Substitutions in a nanobody against a Brachyspira EIIA protein

The target is the ascorbate-specific PTS system EIIA component from Brachyspira.

Target sequence: MLKELLKDNIQIIDSVSDWQEALSIGAYCLLKKGFIKEEYIKAIINDVYKYGPYIVLTDGVAMPHSRPENGVIKKSMSLLKVRNAVDFYKTEKKVYLFFTLAAEDSNSHQDAVLELADFLCDNEKLNKLITEDLNEKEILNLI

Starting nanobody, numbered sequentially: QVQLQESGGGLVQPGGSLRLSCAASGTDYGLFAMGWYRQAPGKERELVASILFNDYKKYAESVEGRFTISRDNVKNTLYLQMNSLKPEDTAMYYCRDRVTQSWGQGTQVTVSS

Computed backbone of the complex, before any changes:
Amino acid sequence: MLKELLKDNIQIIDSVSDWQEALSIGAYCLLKKGFIKEEYIKAIINDVYKYGPYIVLTDGVAMPHSRPENGVIKKSMSLLKVRNAVDFYKTEKKVYLFFTLAAEDSNSHQDAVLELADFLCDNEKLNKLITEDLNEKEILNLI
Amino acid sequence: QVQLQESGGGLVQPGGSLRLSCAASGTDYGLFAMGWYRQAPGKERELVASILFNDYKKYAESVEGRFTISRDNVKNTLYLQMNSLKPEDTAMYYCRDRVTQSWGQGTQVTVSS
């Protein structure tokens, strides 16, 4: 489930100028494929300003998302890995991994979210994803 | 494939102005996340200015208030307006698509009295 959602939706870059760029580039492949509108990216950014860094799940990892009515067209997920740590809004936590979630206001994404949670609890695999120079195929095999 | 072509560099006196252009082609979604970088002789390439799809802009401290990044989405062209130029602004200036990490060829700016 998680592997299937992320296929062809993984991008690796060296750095970003700030957390807004990370959220924007992290959602780009979903926007390009027509799975979200630009408004969805703006909504995620605005929600972070309004509610704080709620999307930071643990040190190293964020799951950008907003309400489906803010511009989700089709349920989807992407992964952006940034090699250099990203400072995030109003937190001391550093982020390397951005799992952008677009949900259609249904329970159908629960399995993928649960699989992500299980992956994030595996410290060895998570550390490998953050620190090693893996390509997309290697990342998909790890998940 | 994204292709980027810079132009507008040249020789200018201190206090002068130049406008750099970067024509982009092969982009899937236009000018989504773009930046201008520069590299002086013997130094590392540094980010000068960046712009996102929603017009969010950032500038290096050394150029803030003097340089302005902008884009024309119809022409698919990125610009850098450079005012109050100083000798330390002398560098090769590069356009970059920050989504694909693609670079242009560069255009030389030389500020000399």
């Amino acid at each position: 489930m998680l592997k299937e959602l992320l296929k062809d939706n993984i991008q690796i870059i060296d750095s970003v100028s700030d957390w807004q760029e990370a959220l924007s580039i992290g959602a780009y492949c979903l926007l390009k494929k027509g799975f979200i509108k630009e408004e969805y990216i703006k909504a995620i950014i605005n929600d972070v300003y309004k509610y704080g860094p709620y999307i930071v799940l643990t040190d190293g990892v964020a799951m950008p998302h907003s309400r489906p009515e803010n511009g989700v067209i089709k349920k989807s997920m992407s992964l952006l890995k940034v090699r250099n740590a990203v400072d995030f809004y109003k937190t001391e936590k550093k982020v390397y991994l951005f799992f952008t979630l677009a949900a259609e206001d249904s329970n159908s994404h629960q399995d993928a979210v649960l699989e992500l949670a299980d992956f994030l609890c595996d410290n060895e695999k998570l550390n490998k994803l953050i620190t090693e120079d893996l390509n997309e195929k290697e990342i998909l095999n790890l998940i | 494939q994204v292709q980027l072509q810079e132009s507008g560099g040249g020789l200018v006196q201190p206090g002068g102005s130049l406008r750099l252009s970067c024509a982009a082609s092969g982009t899937d979604y236009g000018l989504f996340a773009m930046g201008w970088y520069r590299q002086a002789p013997g130094k590392e390439r540094e980010l000068v200015a960046s712009i996102l799809f929603n017009d969010y802009k950032k500038y290096a401290e050394s150029v803030e208030g003097r340089f302005t990044i902008s884009r024309d989405n119809v022409k698919n062209t990125l610009y850098l307006q450079m005012n109050s130029l100083k000798p330390e602004d002398t560098a090769m200036y590069y356009c970059r698509d920050r989504v694909t990490q693609s670079w242009g060829q560069g255009t030389q700016v030389t500020v000399s009295s």

All structures and binding outcomes here come from computer predictions, not measurements.

1. What does F32Y do in CDR1, where Phe32 rests against target Ser24, Tyr28, Leu31 and Ile41? Prediction: Affinity rises. Tyr32 gives up Ile41 but keeps the other contacts and hydrogen-bonds to the Ser24 backbone, which probably explains the gain. This design becomes the reference.

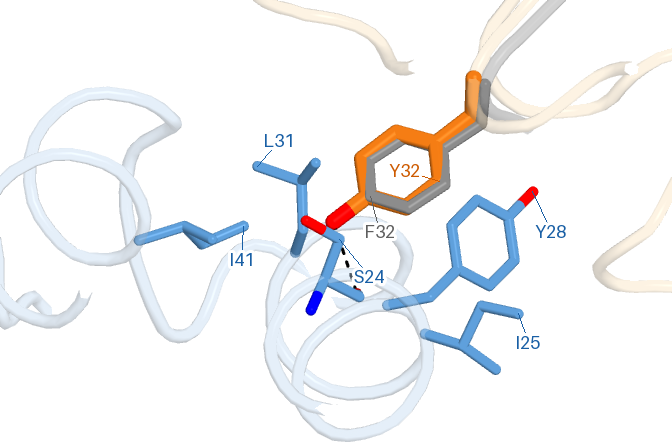
F32Y near target Ser24, Tyr28 and Leu31, with the old side chain gray, the new one orange and target residues blue. Each close-up shows one of several predicted models, with close polar atoms joined by dashes; the text goes by what most predictions agree on, which may be fewer bonds.

2. How does F53I/R98Y fare? In CDR2, Phe53 lies against target Ser24, Glu38, Ile41 and Lys42; in CDR3, Arg98 forms a salt bridge with target Glu21. Prediction: Affinity falls sharply, and no reliable pose emerges. Losing the ring, the charge or both could be responsible.

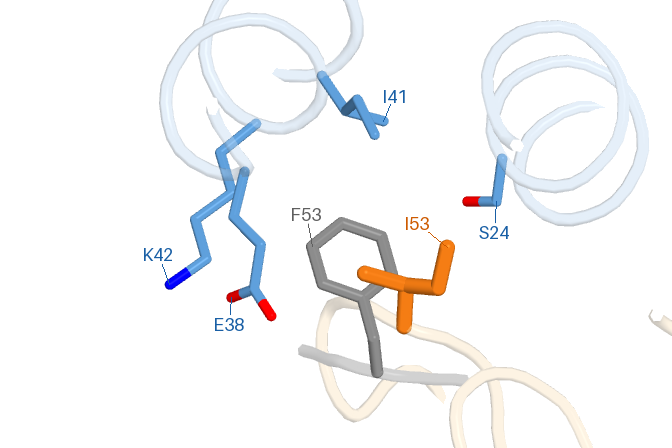
F53I overlaid on the reference pose, near target Glu38, Ile41 and Lys42.

3. What about L52I/Y56R in CDR2? Leu52 touches target Gln20 and Glu21, while Tyr56 touches Gln20 and hydrogen-bonds to target Asp18. Prediction: Affinity rises, making this the reference. Ile52 keeps the same neighbors, and Arg56 forms a salt bridge with Asp18. The charge pairing may help, though neither substitution is tested alone.

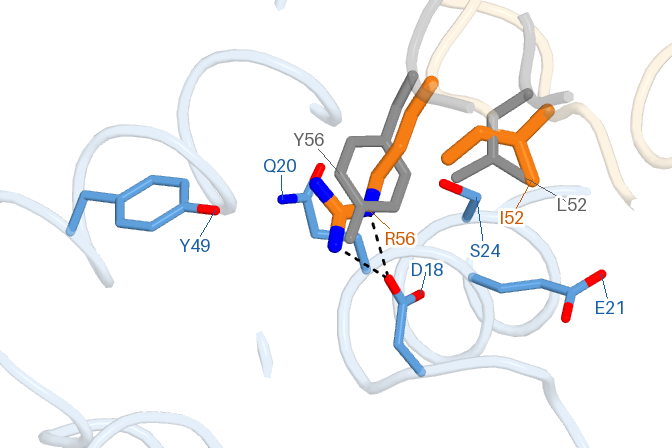
L52I/Y56R beside target Asp18, Gln20 and Glu21.

4. What follows from Y29A/V99A? Tyr29 in CDR1 contacts target Tyr28, Leu31 and Glu38; Val99 in CDR3 touches Tyr28 and makes a backbone hydrogen bond to target Gln11. Prediction: There is a large fall in affinity. Ala99 preserves valine's contacts, but Ala29 has no lasting ones, suggesting that the missing ring matters more.

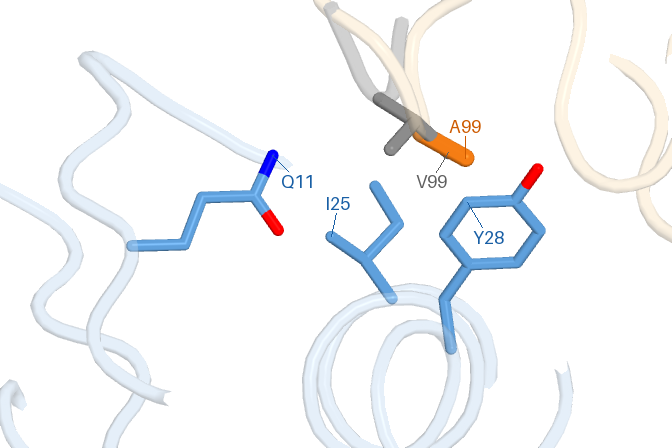
V99A near target Gln11 and Tyr28.

5. How does F53I/R56D compare? Phe53 sits against the target helix bearing Ile41, and Arg56 pairs with target Asp18. Prediction: Affinity falls steeply, leaving the pose uncertain. Asp56 might repel Asp18, but Ile53 could also be the cause.

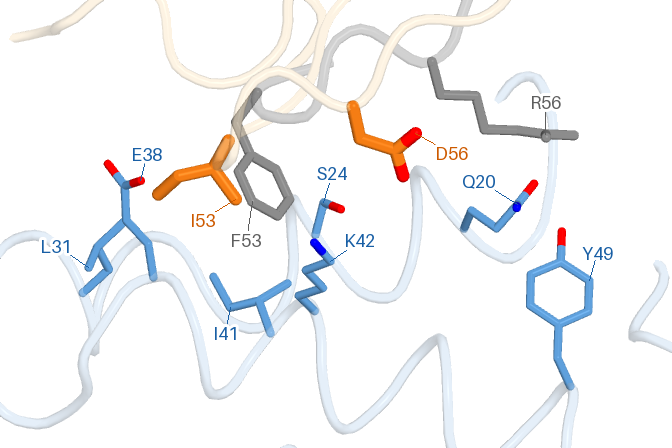
F53I/R56D with target Gln20, Glu38, Ile41 and Lys42.

6. What happens with Y32Q/Q101E? Tyr32 contacts target Ser24, Tyr28 and Leu31; Gln101 in CDR3 hydrogen-bonds to the backbone of target Ile12 and Asp14. Prediction: Affinity falls far below the reference. The binder shifts, with Gln32 bonding to target Gln11 and Glu101 pairing with target Arg83 while close to the like-charged Asp14. Glutamate cannot donate hydrogen bonds as glutamine does, which may compound the loss of the ring.

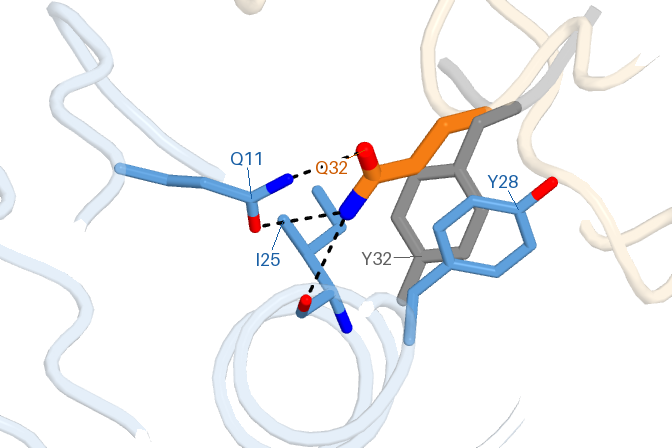
Y32Q near target Gln11 and Tyr28, with the two binders overlaid.

7. What is the effect of S50T/I52N in CDR2? Ser50 hydrogen-bonds to target Ser17, and Ile52 leans on target Gln20 and Glu21. Prediction: A steep fall in affinity results. Both new side chains only graze the target, so a lost hydrogen bond and looser packing are plausible causes.

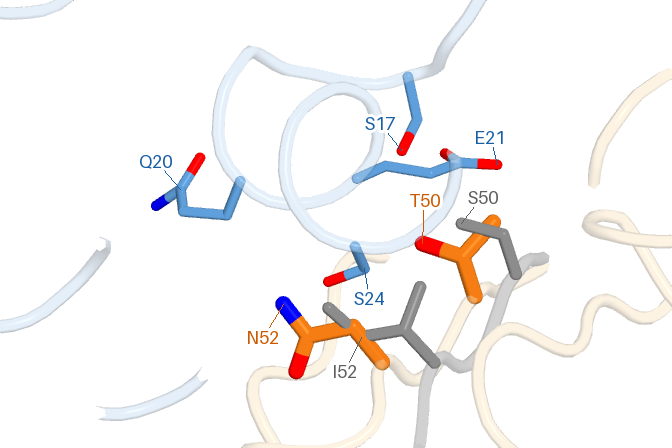
S50T/I52N beside target Ser17, Gln20 and Glu21.

8. How does Y32L/F53Y perform, given that Tyr32 bonds to the target's Ser24 backbone and Phe53 covers target Ile41 and Lys42? Prediction: Affinity falls greatly. In a shifted pose, Tyr53 takes over the former contacts of Tyr32, and Leu32 touches only target Tyr28. One ring apparently cannot do the work of both.

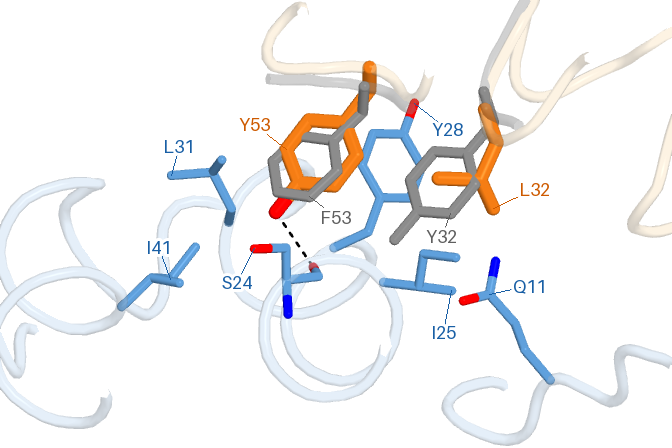
Y32L/F53Y near target Ser24, Tyr28 and Leu31, with the two binders overlaid.

9. What comes of F53K/R96G? Phe53 spans target Ser24, Glu38, Ile41 and Lys42, whereas Arg96 in CDR3 just brushes target Asp14. Prediction: Affinity falls sharply. Lys53 forms a salt bridge with Glu38 but abandons the rest of the patch, and Gly96 makes no stable contact. The new charge pair seems a poor trade for broad packing, though glycine may also loosen the loop.

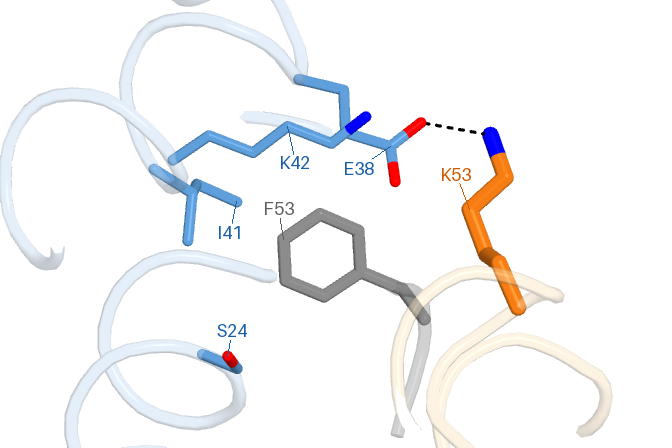
F53K with target Ser24, Glu38, Ile41 and Lys42.

10. What does D28I/Q101W do? Asp28 in CDR1 forms a salt bridge with target Lys32, and Gln101 bonds to the target backbone at Ile12 and Asp14. Prediction: The fall in affinity is large, with no dependable pose. Isoleucine cannot pair with lysine and tryptophan is far bulkier than glutamine, so either could contribute.

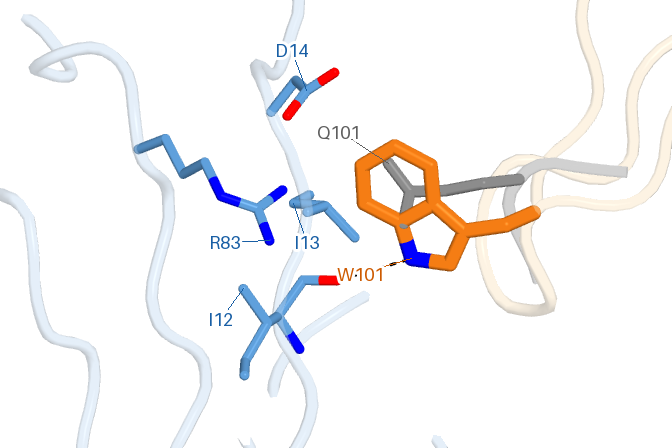
Q101W near target Ile12, Ile13 and Asp14.

11. How about S50H/I52V, where Ser50 bonds to target Ser17 and Ile52 contacts target Gln20 and Glu21? Prediction: Affinity falls a long way. His50 keeps a hydrogen bond to Ser17, but Val52 hardly reaches Glu21. As in design 7, thinner packing at binder position 52 is a candidate cause, although the larger His50 may also fit poorly.

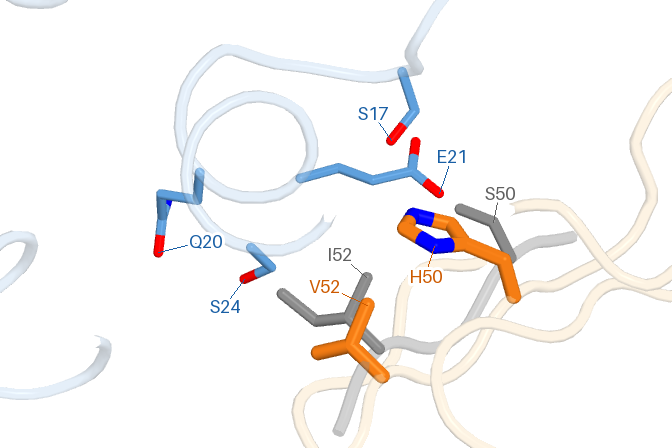
S50H/I52V beside target Ser17, Gln20 and Glu21.

12. Where does Y32T/K58H lead? Tyr32 lies along target Ser24, Tyr28 and Leu31, and Lys58 in CDR2 touches target Ser17 and Asp18. Prediction: Affinity falls. His58 hydrogen-bonds to Asp18, but Thr32 retains only Tyr28. The binder shifts and loses its salt bridge to target Lys32, as in designs 6 and 8, suggesting that a ring at binder position 32 holds the pose.

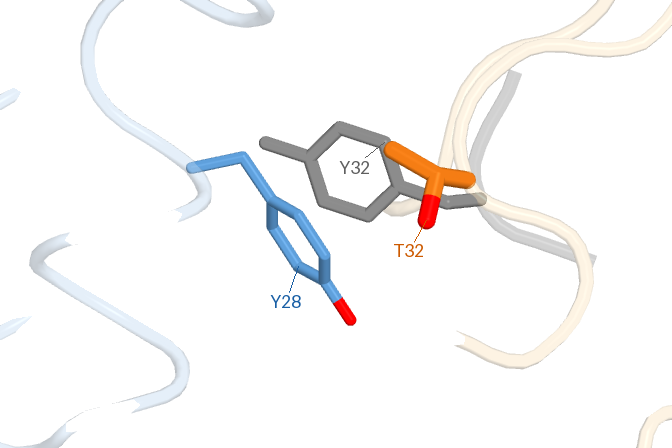
Y32T beside target Tyr28, with the two binders overlaid.

13. What changes with Y32F/R56N, when Tyr32 bonds to the target's Ser24 backbone and Arg56 pairs with target Asp18? Prediction: Affinity stays about level, and the reference is kept. Phe32 loses the hydrogen bond but regains target Ile41, while Asn56 hydrogen-bonds to Asp18. Neither the hydroxyl nor the positive charge appears essential, though the substitutions could offset each other.

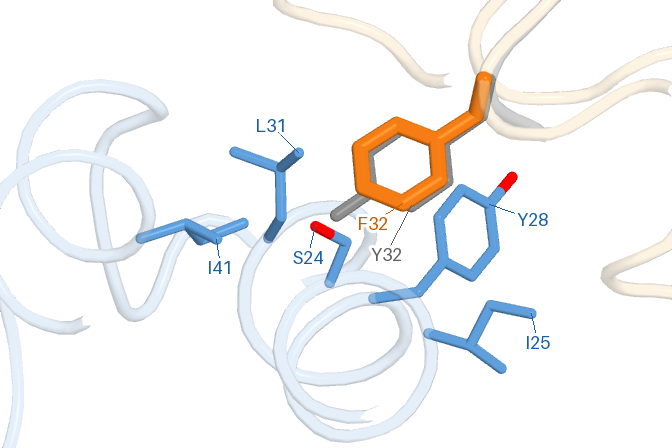
Y32F with target Ser24, Tyr28, Leu31 and Ile41.

14. How does F53N/Q101H fare? Phe53 rests on target Ile41 and its neighbors; Gln101 touches target Ile13 and bonds to the backbone on either side. Prediction: Affinity falls heavily, and the binder cannot be placed reliably. Small, polar asparagine probably replaces the ring poorly, but histidine's share is unknown.

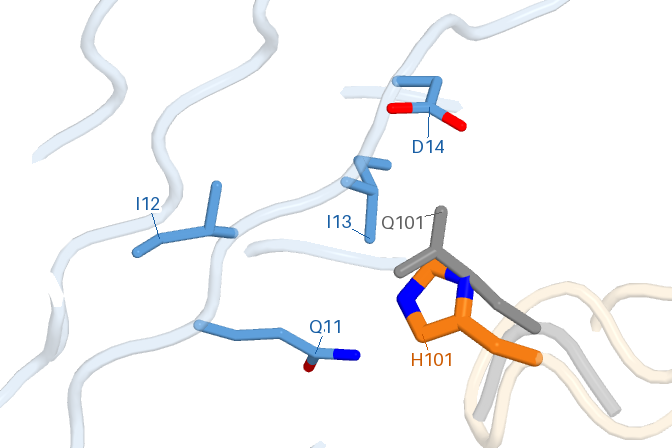
Q101H overlaid on the reference pose, near target Ile12, Ile13 and Asp14.

15. What results from F53I/Q101G, with Phe53 on target Ser24, Glu38, Ile41 and Lys42, and Gln101 along target Ile12 to Asp14? Prediction: Affinity falls far. Ile53 reaches only Glu38 and Ile41, and Gly101 loses its hold on the target. Reduced contact at both sites likely adds up.

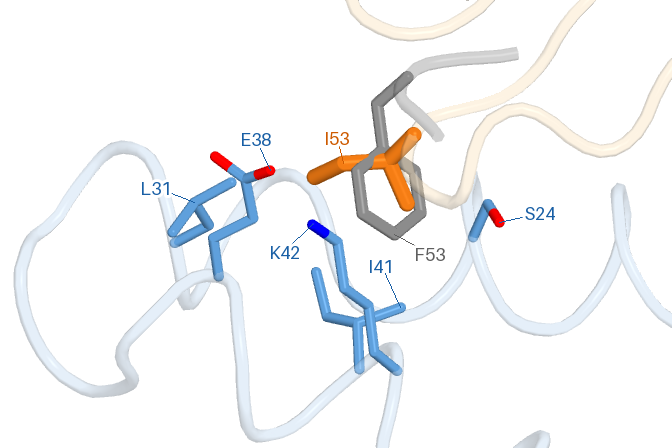
F53I with target Ser24, Glu38, Ile41 and Lys42.

16. What does R56H/R98K do to positions that form salt bridges, Arg56 with target Asp18 and Arg98 with target Glu21? Prediction: Affinity rises, and this design becomes the reference. His56 hydrogen-bonds to Asp18 and target Gln20; Lys98 keeps the Glu21 bridge and adds a hydrogen bond to target Ser17. The shorter side chains may suit this polar patch better, though their effects cannot be separated.

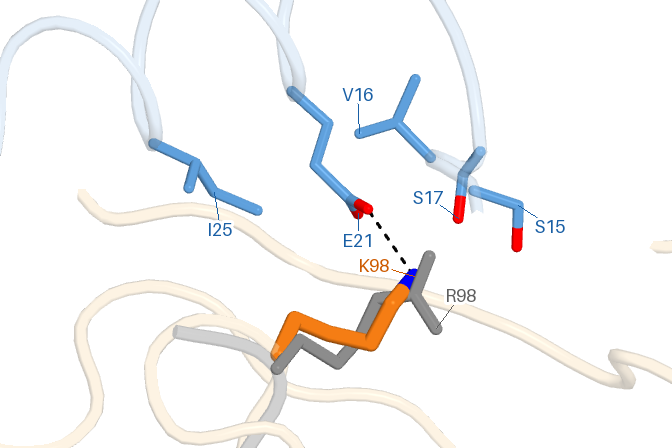
R98K near target Ser17 and Glu21.

17. How does Y29P/H56Y compare? Tyr29 contacts target Tyr28 and Leu31, and His56 bonds to target Asp18 and Gln20. Prediction: Affinity falls severely, with no trustworthy pose. Earlier designs accommodate Tyr56, so suspicion rests more on Pro29, which removes an aromatic ring and constrains the CDR1 backbone.

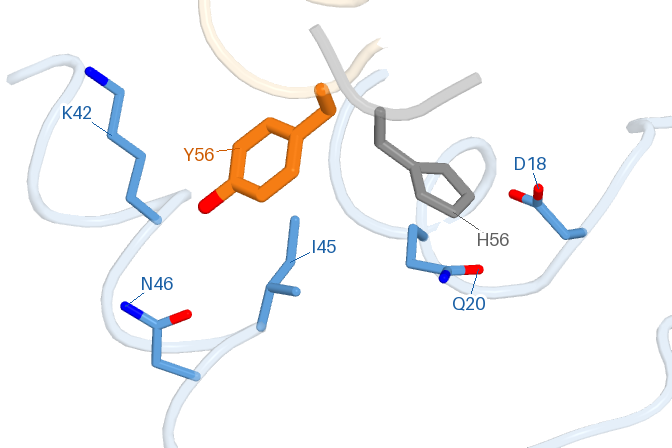
H56Y near target Asp18 and Gln20.

18. What is the effect of K58E, where Lys58 touches target Ser17 and Asp18? Prediction: Affinity is essentially unchanged, so the reference stands. Glu58 keeps both neighbors despite sharing the charge of Asp18. The contacts do not explain why this is tolerated.

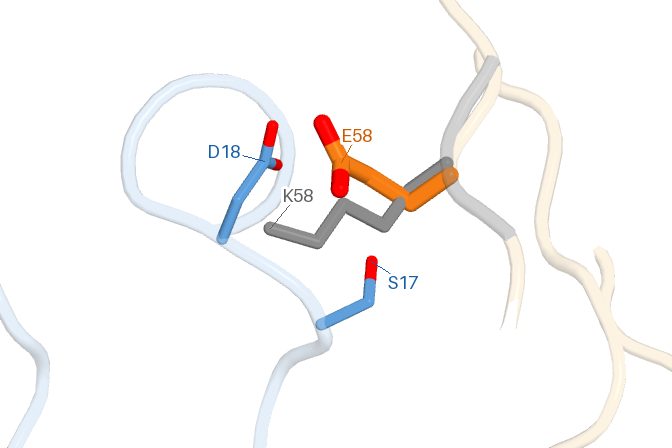
K58E beside target Ser17 and Asp18.

The best overall is design 16, which carries F32Y/L52I/Y56H/R98K relative to the start and has far higher predicted affinity, with a confidently modelled interface.

Its sequence: QVQLQESGGGLVQPGGSLRLSCAASGTDYGLYAMGWYRQAPGKERELVASIIFNDHKKYAESVEGRFTISRDNVKNTLYLQMNSLKPEDTAMYYCRDKVTQSWGQGTQVTVSS

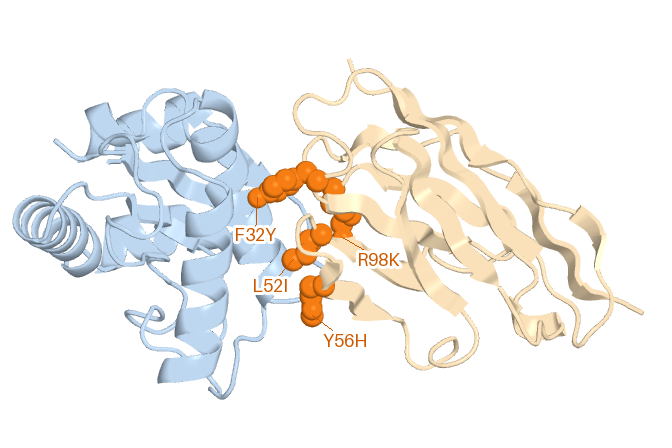
The final complex, with the target pale blue, the binder pale orange and side chains that differ from the start as orange spheres.

What does this target want from a binder? The predictions favor aromatic rings at binder positions 29, 32 and 53, covering the helical surface around target Ser24, Tyr28, Leu31 and Ile41. Tyrosine is preferred at 32, where it can bond to the backbone, and phenylalanine at 53.

On the polar patch from target Ser17 to Glu21, they favor binder Ser50, a hydrophobic side chain as large as isoleucine at 52, a hydrogen-bond donor such as histidine at 56, and a positive residue such as lysine at 98. Binder Asp28 facing target Lys32 and binder Gln101 against the target backbone at Ile12 and Asp14 are worth retaining, while binder position 58 tolerates either charge.

The predictions argue against removing the rings, shrinking binder residue 52, placing an acid at 56 or replacing Gln101. These cautions come from paired substitutions, so the weight of each position remains an inference.